Target, ATP synthase subunit delta from Lactobacillaceae: MKLNKTIIAHRYGSALFELALEKDERQALKEELVELKQILVNEPKMMLLLTSKQISRVDKQKFIKTLGDSASETLKNLLDMLFDYDRIGDLDVIIDEYIRLNDEYEKTVKAVVTTAIPLESEQKAKLADSFARIVGANKVVLEEKVDSDIIGGVILRSNNYIYDGSLKLRFAQIKRMLLK

Starting minibinder, 64 residues: MRKSFREAFRDFLEGNPEIKYAVLLLAALGDDDNAEAVFRRVERESPSLRPFARFVRRLRRRRQ

Predicted starting complex, target first:
Amino acid sequence: MKLNKTIIAHRYGSALFELALEKDERQALKEELVELKQILVNEPKMMLLLTSKQISRVDKQKFIKTLGDSASETLKNLLDMLFDYDRIGDLDVIIDEYIRLNDEYEKTVKAVVTTAIPLESEQKAKLADSFARIVGANKVVLEEKVDSDIIGGVILRSNNYIYDGSLKLRFAQIKRMLLK
Amino acid sequence: MRKSFREAFRDFLEGNPEIKYAVLLLAALGDDDNAEAVFRRVERESPSLRPFARFVRRLRRRRQ
């Protein structure tokens, strides 16, 4: 395994993913990168154009600009940067890492749990596991808030719209589990 | 409004025939059945690429 490709994929892929999250562009960029990856696979002449020593840098730059005109600002900036640093040949591994991180993110649900008193670690783990099962996620990351003003309960909130209708019944199940 | 990446690539090659033919020559390195047809087409339609076509032919023979 070549260390440089693994390092490049992690470094650029994770930075790109974090930027996309920060700009609320995660899903849109994923769709864009999937489209680009499909063409890299199905049209190997594209990468030949971009990487061959027999094609002038001026001609390659002209094509990079053409691709950038079809791309989001974020992807355009990535293409320009990779080309400037002579790393356009790493584009495929960077895309693959972004998609891997996005798949992992989509199977991980963030939830805020609000309780009157702090939960023990074991209770948090059980709650996270139960909620993951309820919402069909692989993992739930709980952010705990303690609010002594709530009476007799647990409030569990997620920003995943898939849960709105089904969570009402399942919150009752979760509350029963946590009551002594 | 954005073109798809496939449309952008296709349109770029159609607008830049010298680049198109150079890329076709590079692709021919791995295509034994069609490589000679590509060489003949490039040599007919892009005389400026004849030295490059000869170079690719030489490289292809080395790999065989």

The site is a mostly helical target surface, where Leu36, Ile39, Met46, Leu49, Phe63 and Leu75 lie among charged and polar residues. The binder meets it mainly through its N-terminal loop and first two helices. Nothing was measured: all structures and effects on binding are model predictions. Each design adds binder mutations to the parent, the best sequence so far.

## Design 1

Methionine is put in place of loop residue Arg2, which touches target Ser70 and hydrogen-bonds to the Ala71 backbone, and tyrosine in place of Ala27, beside target Lys45. The design ranks about level with the parent, which stays. Met2 retains only Ser70, while Tyr27 reaches target Pro44, Lys45 and Leu48. Loss and gain may cancel, or neither may matter much.

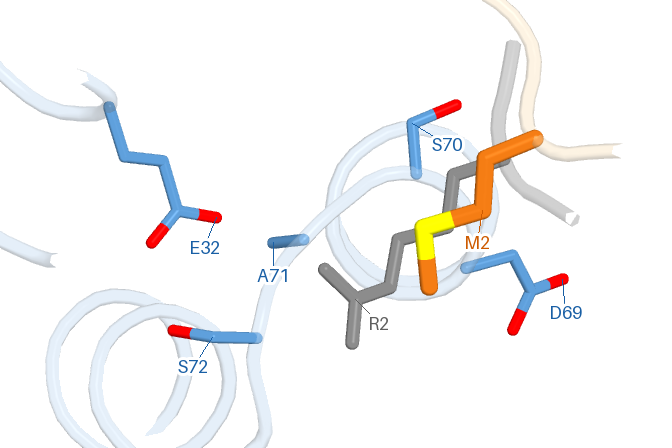
Methionine in place of Arg2 near target Ser70 and Ala71, with the old side chain gray, the new one orange and target residues blue. Throughout, dashed lines are the polar contacts of just the one model drawn; a bond that most other predictions lack is treated as absent in the text.

## Design 2

This design has lysine in place of Arg2, next to target Ser70 and Ala71, and isoleucine in place of Phe39, a helix 3 residue without lasting target contact. It is predicted to bind better and becomes the parent. Lys2 keeps the positive charge, the Ser70 contact and the Ala71 hydrogen bond, and binder Ile39 stays off the interface. The contacts offer no clear explanation.

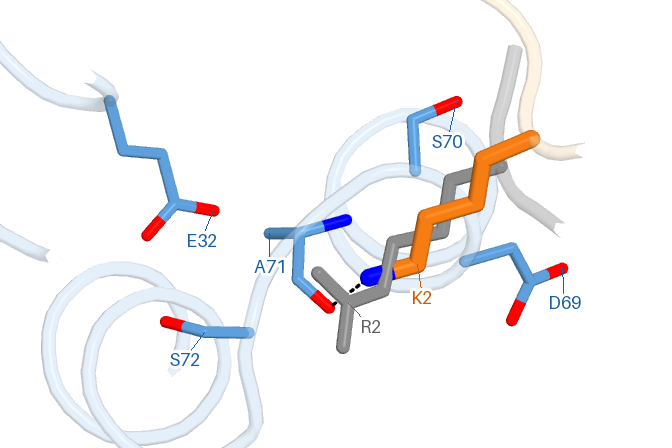
Lysine in place of Arg2, with target Asp69, Ser70 and Ala71.

## Design 3

Tyrosine goes in place of Ser4, which grazes target Glu35 and Ser70, and histidine in place of Leu26, which lies against target Ser52, Gln54 and Ile55. The design ranks far worse. His26 hydrogen-bonds to Ser52 but leaves Ile55. Tyr4 rests on Ser70, while binder Lys2 and Lys3 lose their hold on that loop region. Either a displaced N-terminus or a polar ring on a hydrophobic patch could be responsible.

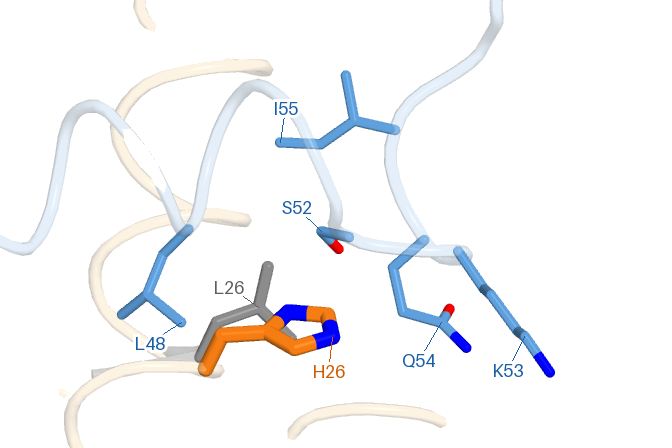
Histidine in place of Leu26, with target Leu48, Ser52, Gln54 and Ile55.

## Design 4

Histidine in place of Leu26, near target Gln54 and Ile55, is now paired with leucine in place of Phe12, which contacts target Leu49, Lys62, Phe63 and Thr66. By the model, this design is much less likely to bind, and it cannot be placed reliably on the target. Both designs carrying His26 fare badly, though neither isolates it.

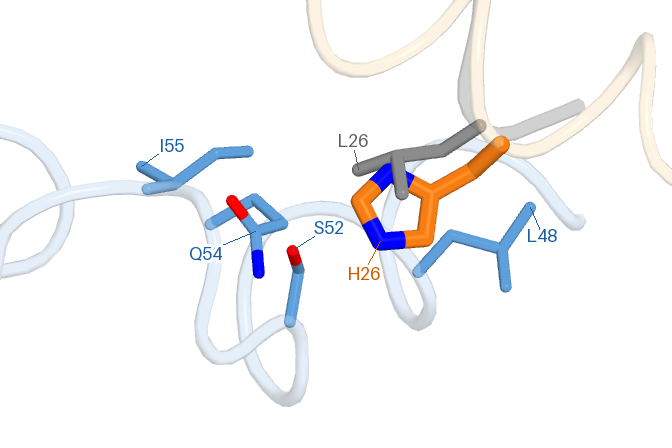
Histidine in place of Leu26, near target Ser52, Gln54 and Ile55.

## Design 5

Helix 4 receives leucine in place of Phe52, which touches target Gln54, and methionine in place of Phe55, which has no consistent partner. The pair outperforms the parent in silico and is carried forward. Both new side chains contact Gln54. Smaller or more flexible residues may fit this polar edge better than two rings.

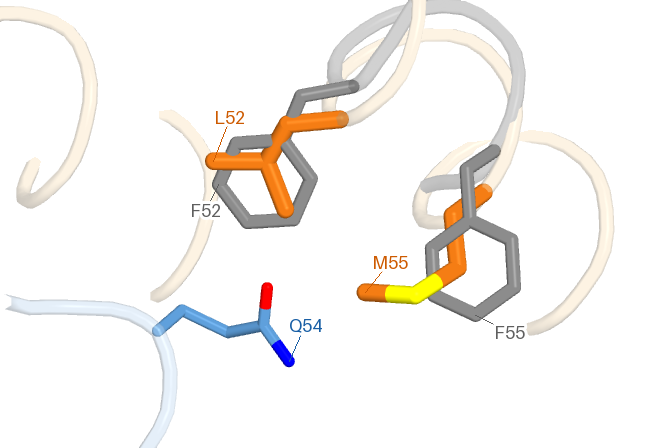
Leucine in place of Phe52 and methionine in place of Phe55, beside target Gln54.

## Design 6

Tyrosine is introduced in place of both Lys3, whose backbone hydrogen-bonds to target Ser70, and Phe5, which sits among target Glu32, Glu35, Leu36, Ser70, Ala71 and Leu75. The mutations are predicted to destabilize the complex. Tyr5 gains a hydrogen bond to Glu32, but Tyr3 only skims Ser70 and binder Lys2 lets go. The new bond may not repay the cost of burying a hydroxyl or loosening the loop.

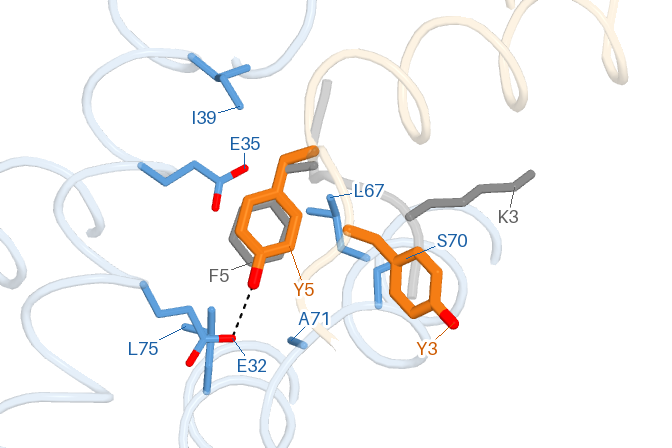
Tyrosine in place of Phe5 and Lys3, with target Glu32, Glu35, Ser70 and Leu75.

## Design 7

Tryptophan is placed in the position of Phe9, which contacts target Glu43, Lys45, Met46 and Phe63, and glutamate in place of Leu59, away from the interface. The pair is predicted to stabilize the complex, giving a new parent. Trp9 keeps those partners and adds target Leu49, so the larger ring probably fills the hydrophobic surface more fully. Binder Glu59 makes no lasting contact but could help indirectly.

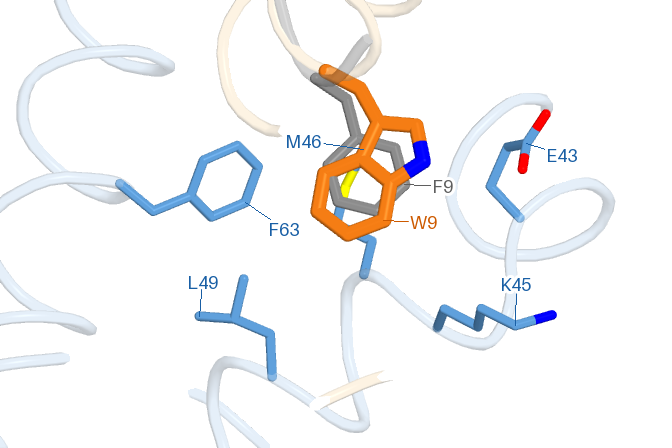
Tryptophan in place of Phe9, with target Met46, Leu49 and Phe63.

## Design 8

The mutations are asparagine in place of Lys2, at target Ser70 and Ala71, and arginine in place of Phe5, in the pocket lined by target Leu36, Leu67 and Leu75. Predicted binding is far worse, and no trustworthy pose emerges. A charge among these leucines is a plausible cause, despite the nearby glutamates.

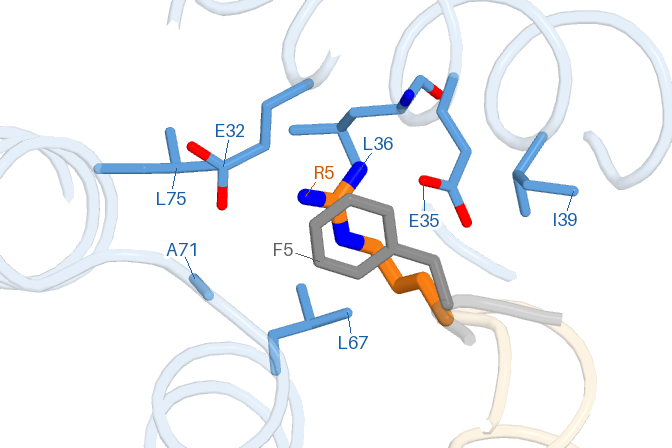
Arginine in place of Phe5, superimposed on the parent's pose, with target Leu36, Leu67 and Leu75.

## Design 9

Glycine stands in place of Arg6, which touches target Ile39 and forms a salt bridge with Glu43, and phenylalanine in place of Trp9, on target Met46, Leu49 and Phe63. The design underperforms by a wide margin in silico. Gly6 loses the salt bridge and nearly all contact with Ile39, and Phe9 no longer reaches Leu49. Either loss, or their combination, could account for the drop.

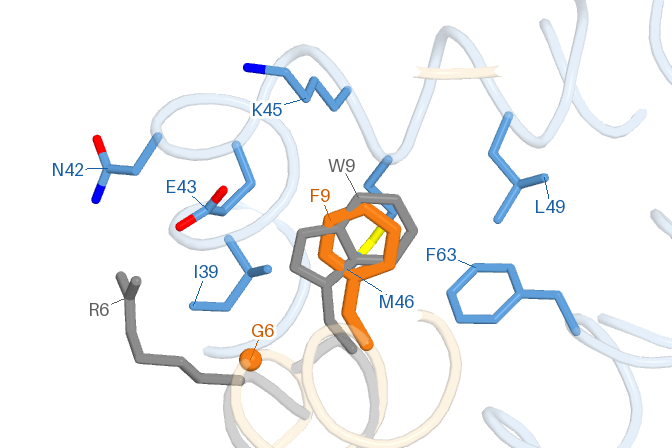
Phenylalanine in place of Trp9 and glycine in place of Arg6, with target Ile39, Glu43, Met46 and Leu49.

## Design 10

Two rings trade positions: tryptophan in place of Phe5, in the target's leucine pocket, and phenylalanine in place of Trp9, over target Met46 and Leu49. The swap ranks worse. Trp5 adds target Ile39 but loses the backbone hydrogen bond to Glu35, Phe9 gives up Leu49, and binder Lys2 and Asn16 lose hydrogen bonds. Extra bulk at position 5 may shift the helix.

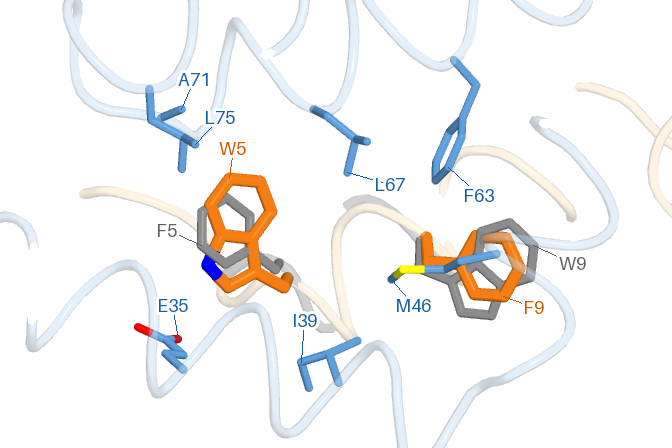
Tryptophan in place of Phe5 and phenylalanine in place of Trp9, with target Ile39, Met46, Phe63 and Leu75.

## Design 11

Here histidine is in place of Phe12, against target Leu49, Lys62, Phe63 and Thr66, and isoleucine in place of Val23, against target Lys45 and Leu49. The model finds binding much less likely. His12 hydrogen-bonds to Thr66 but leaves Leu49 and Lys62, while Ile23 scarcely meets its partners. Weaker hydrophobic cover of Leu49 is a likely reason.

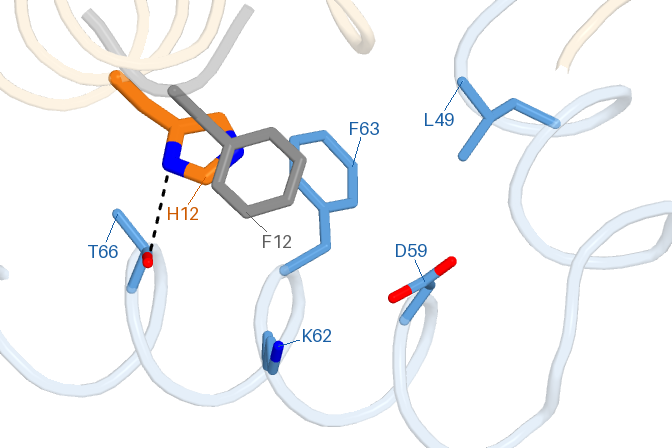
Histidine in place of Phe12, with target Leu49, Lys62, Phe63 and Thr66.

## Design 12

Helix 1 takes leucine in place of the pocket residue Phe5 and proline in place of Ala8, which brushes target Thr66 and Ser70. The design is predicted to bind worse. Leu5 falls short of target Glu32 and Leu75, and although Pro8 touches Ser70, binder Lys2 and Lys3 disengage. Leucine may underfill the pocket, and proline may distort the helix.

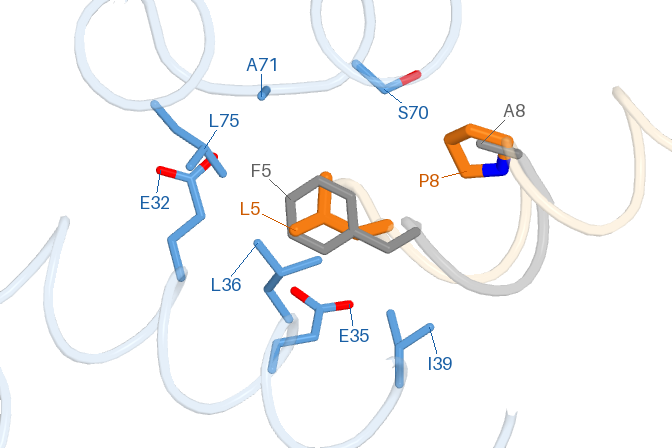
Leucine in place of Phe5 and proline in place of Ala8, with target Leu36, Ser70 and Leu75.

## Design 13

Methionine is tried in place of Phe12, between target Leu49 and Thr66, with isoleucine in place of Leu24, which touches target Lys45. The result underperforms in silico. Met12 holds only target Lys62 and Phe63, and Ile24 draws back from Lys45. A flexible chain apparently covers this patch less well than a flat ring.

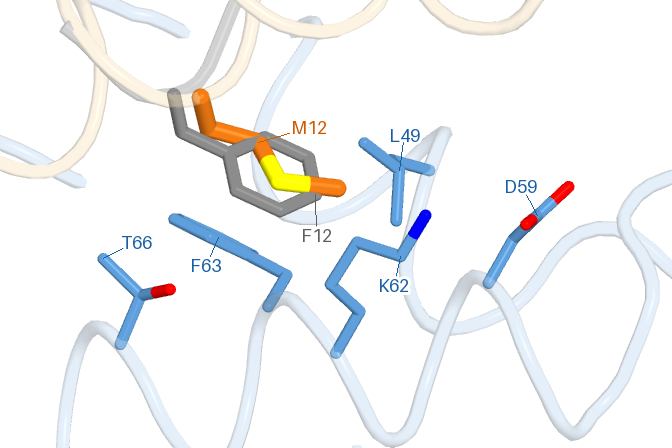
Methionine in place of Phe12, with target Leu49, Lys62, Phe63 and Thr66.

## Design 14

Leucine in place of Arg6, the partner of target Ile39 and Glu43, accompanies glutamine in place of Phe12, on target Leu49 and Phe63. The design ranks far below the parent, and its binding mode is uncertain. A polar amide probably suits the hydrophobic patch poorly, although the mutations cannot be separated.

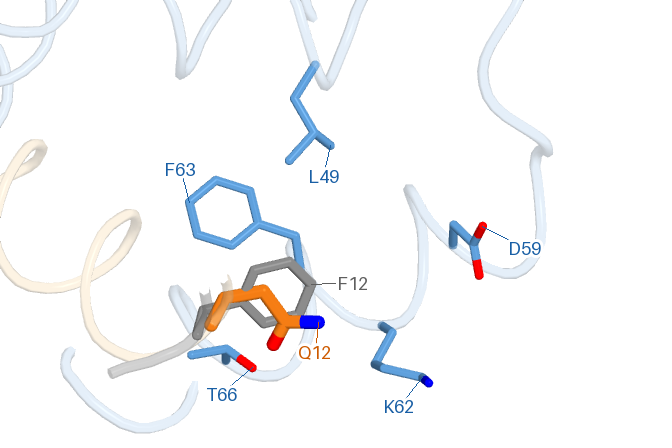
Glutamine in place of Phe12, superimposed on the parent's pose, with target Leu49, Phe63 and Thr66.

## Design 15

Two starting residues return: arginine in place of Lys2, at target Ser70 and Ala71, and phenylalanine in place of Leu52, at target Gln54. Binding is less likely, by the model. The contacts change little and do not explain this, but the result suggests that Lys2, Leu52 or both contributed to the earlier gains.

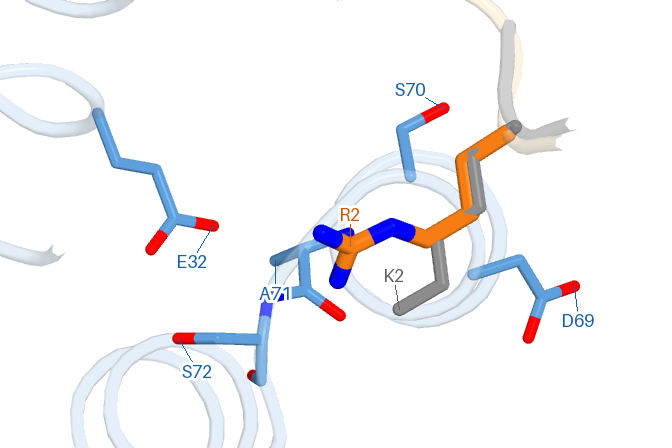
Arginine in place of Lys2, with target Asp69, Ser70 and Ala71.

## Design 16

Glycine in place of Arg6, which contacts target Ile39 and Glu43, comes with arginine in place of Ser48, off the interface in helix 4. Predicted binding is essentially unchanged, and the parent stays. The salt bridge disappears and binder Arg48 finds no steady partner. Unless Arg48 compensates, the bridge is dispensable here, pointing to the loss of Trp9, alone or with Gly6, as the problem in design 9.

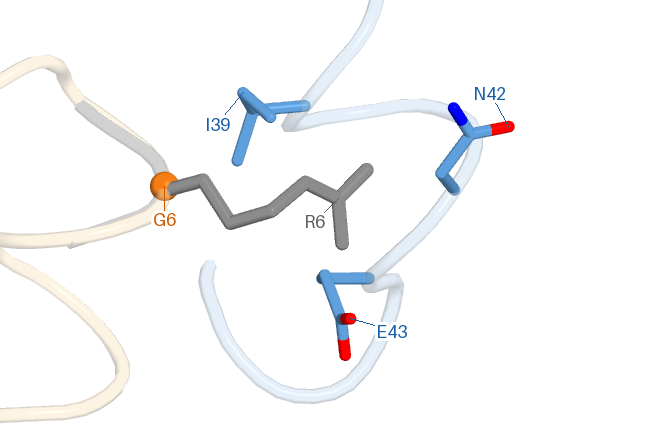
Glycine in place of Arg6, with target Ile39, Asn42 and Glu43.

## Final design and target preferences

Design 7 is the best overall, ranking far above the start with a confidently predicted interface. It carries Lys2, Trp9, Ile39, Leu52, Met55 and Glu59.

Final sequence: MKKSFREAWRDFLEGNPEIKYAVLLLAALGDDDNAEAVIRRVERESPSLRPLARMVRRERRRRQ

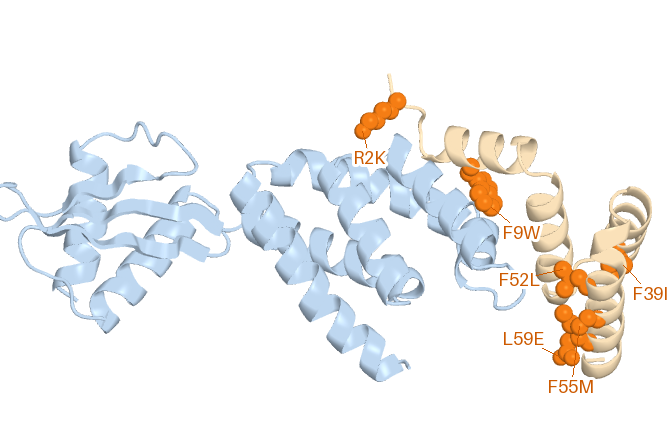
The final complex, with the target pale blue, the binder pale orange and side chains that differ from the start as orange spheres.

The predictions favor three aromatic anchors on binder helix 1: phenylalanine at 5 in the pocket of target Leu36, Leu67 and Leu75, tryptophan at 9 across Met46, Leu49 and Phe63, and phenylalanine at 12 between Leu49 and Thr66. Every design replacing one of these ranks worse, although each carries a second mutation.

Around this core, the model prefers designs with binder Lys2 by the target's Ala71 backbone, Val23 and Leu26 against target Leu49 and Ile55 respectively, and aliphatic residues at 52 and 55 beside target Gln54. The Arg6 salt bridge appears optional. The predictions argue against polar or charged anchors, histidine at 26, proline within helix 1, and trading hydrophobic packing for a single hydrogen bond.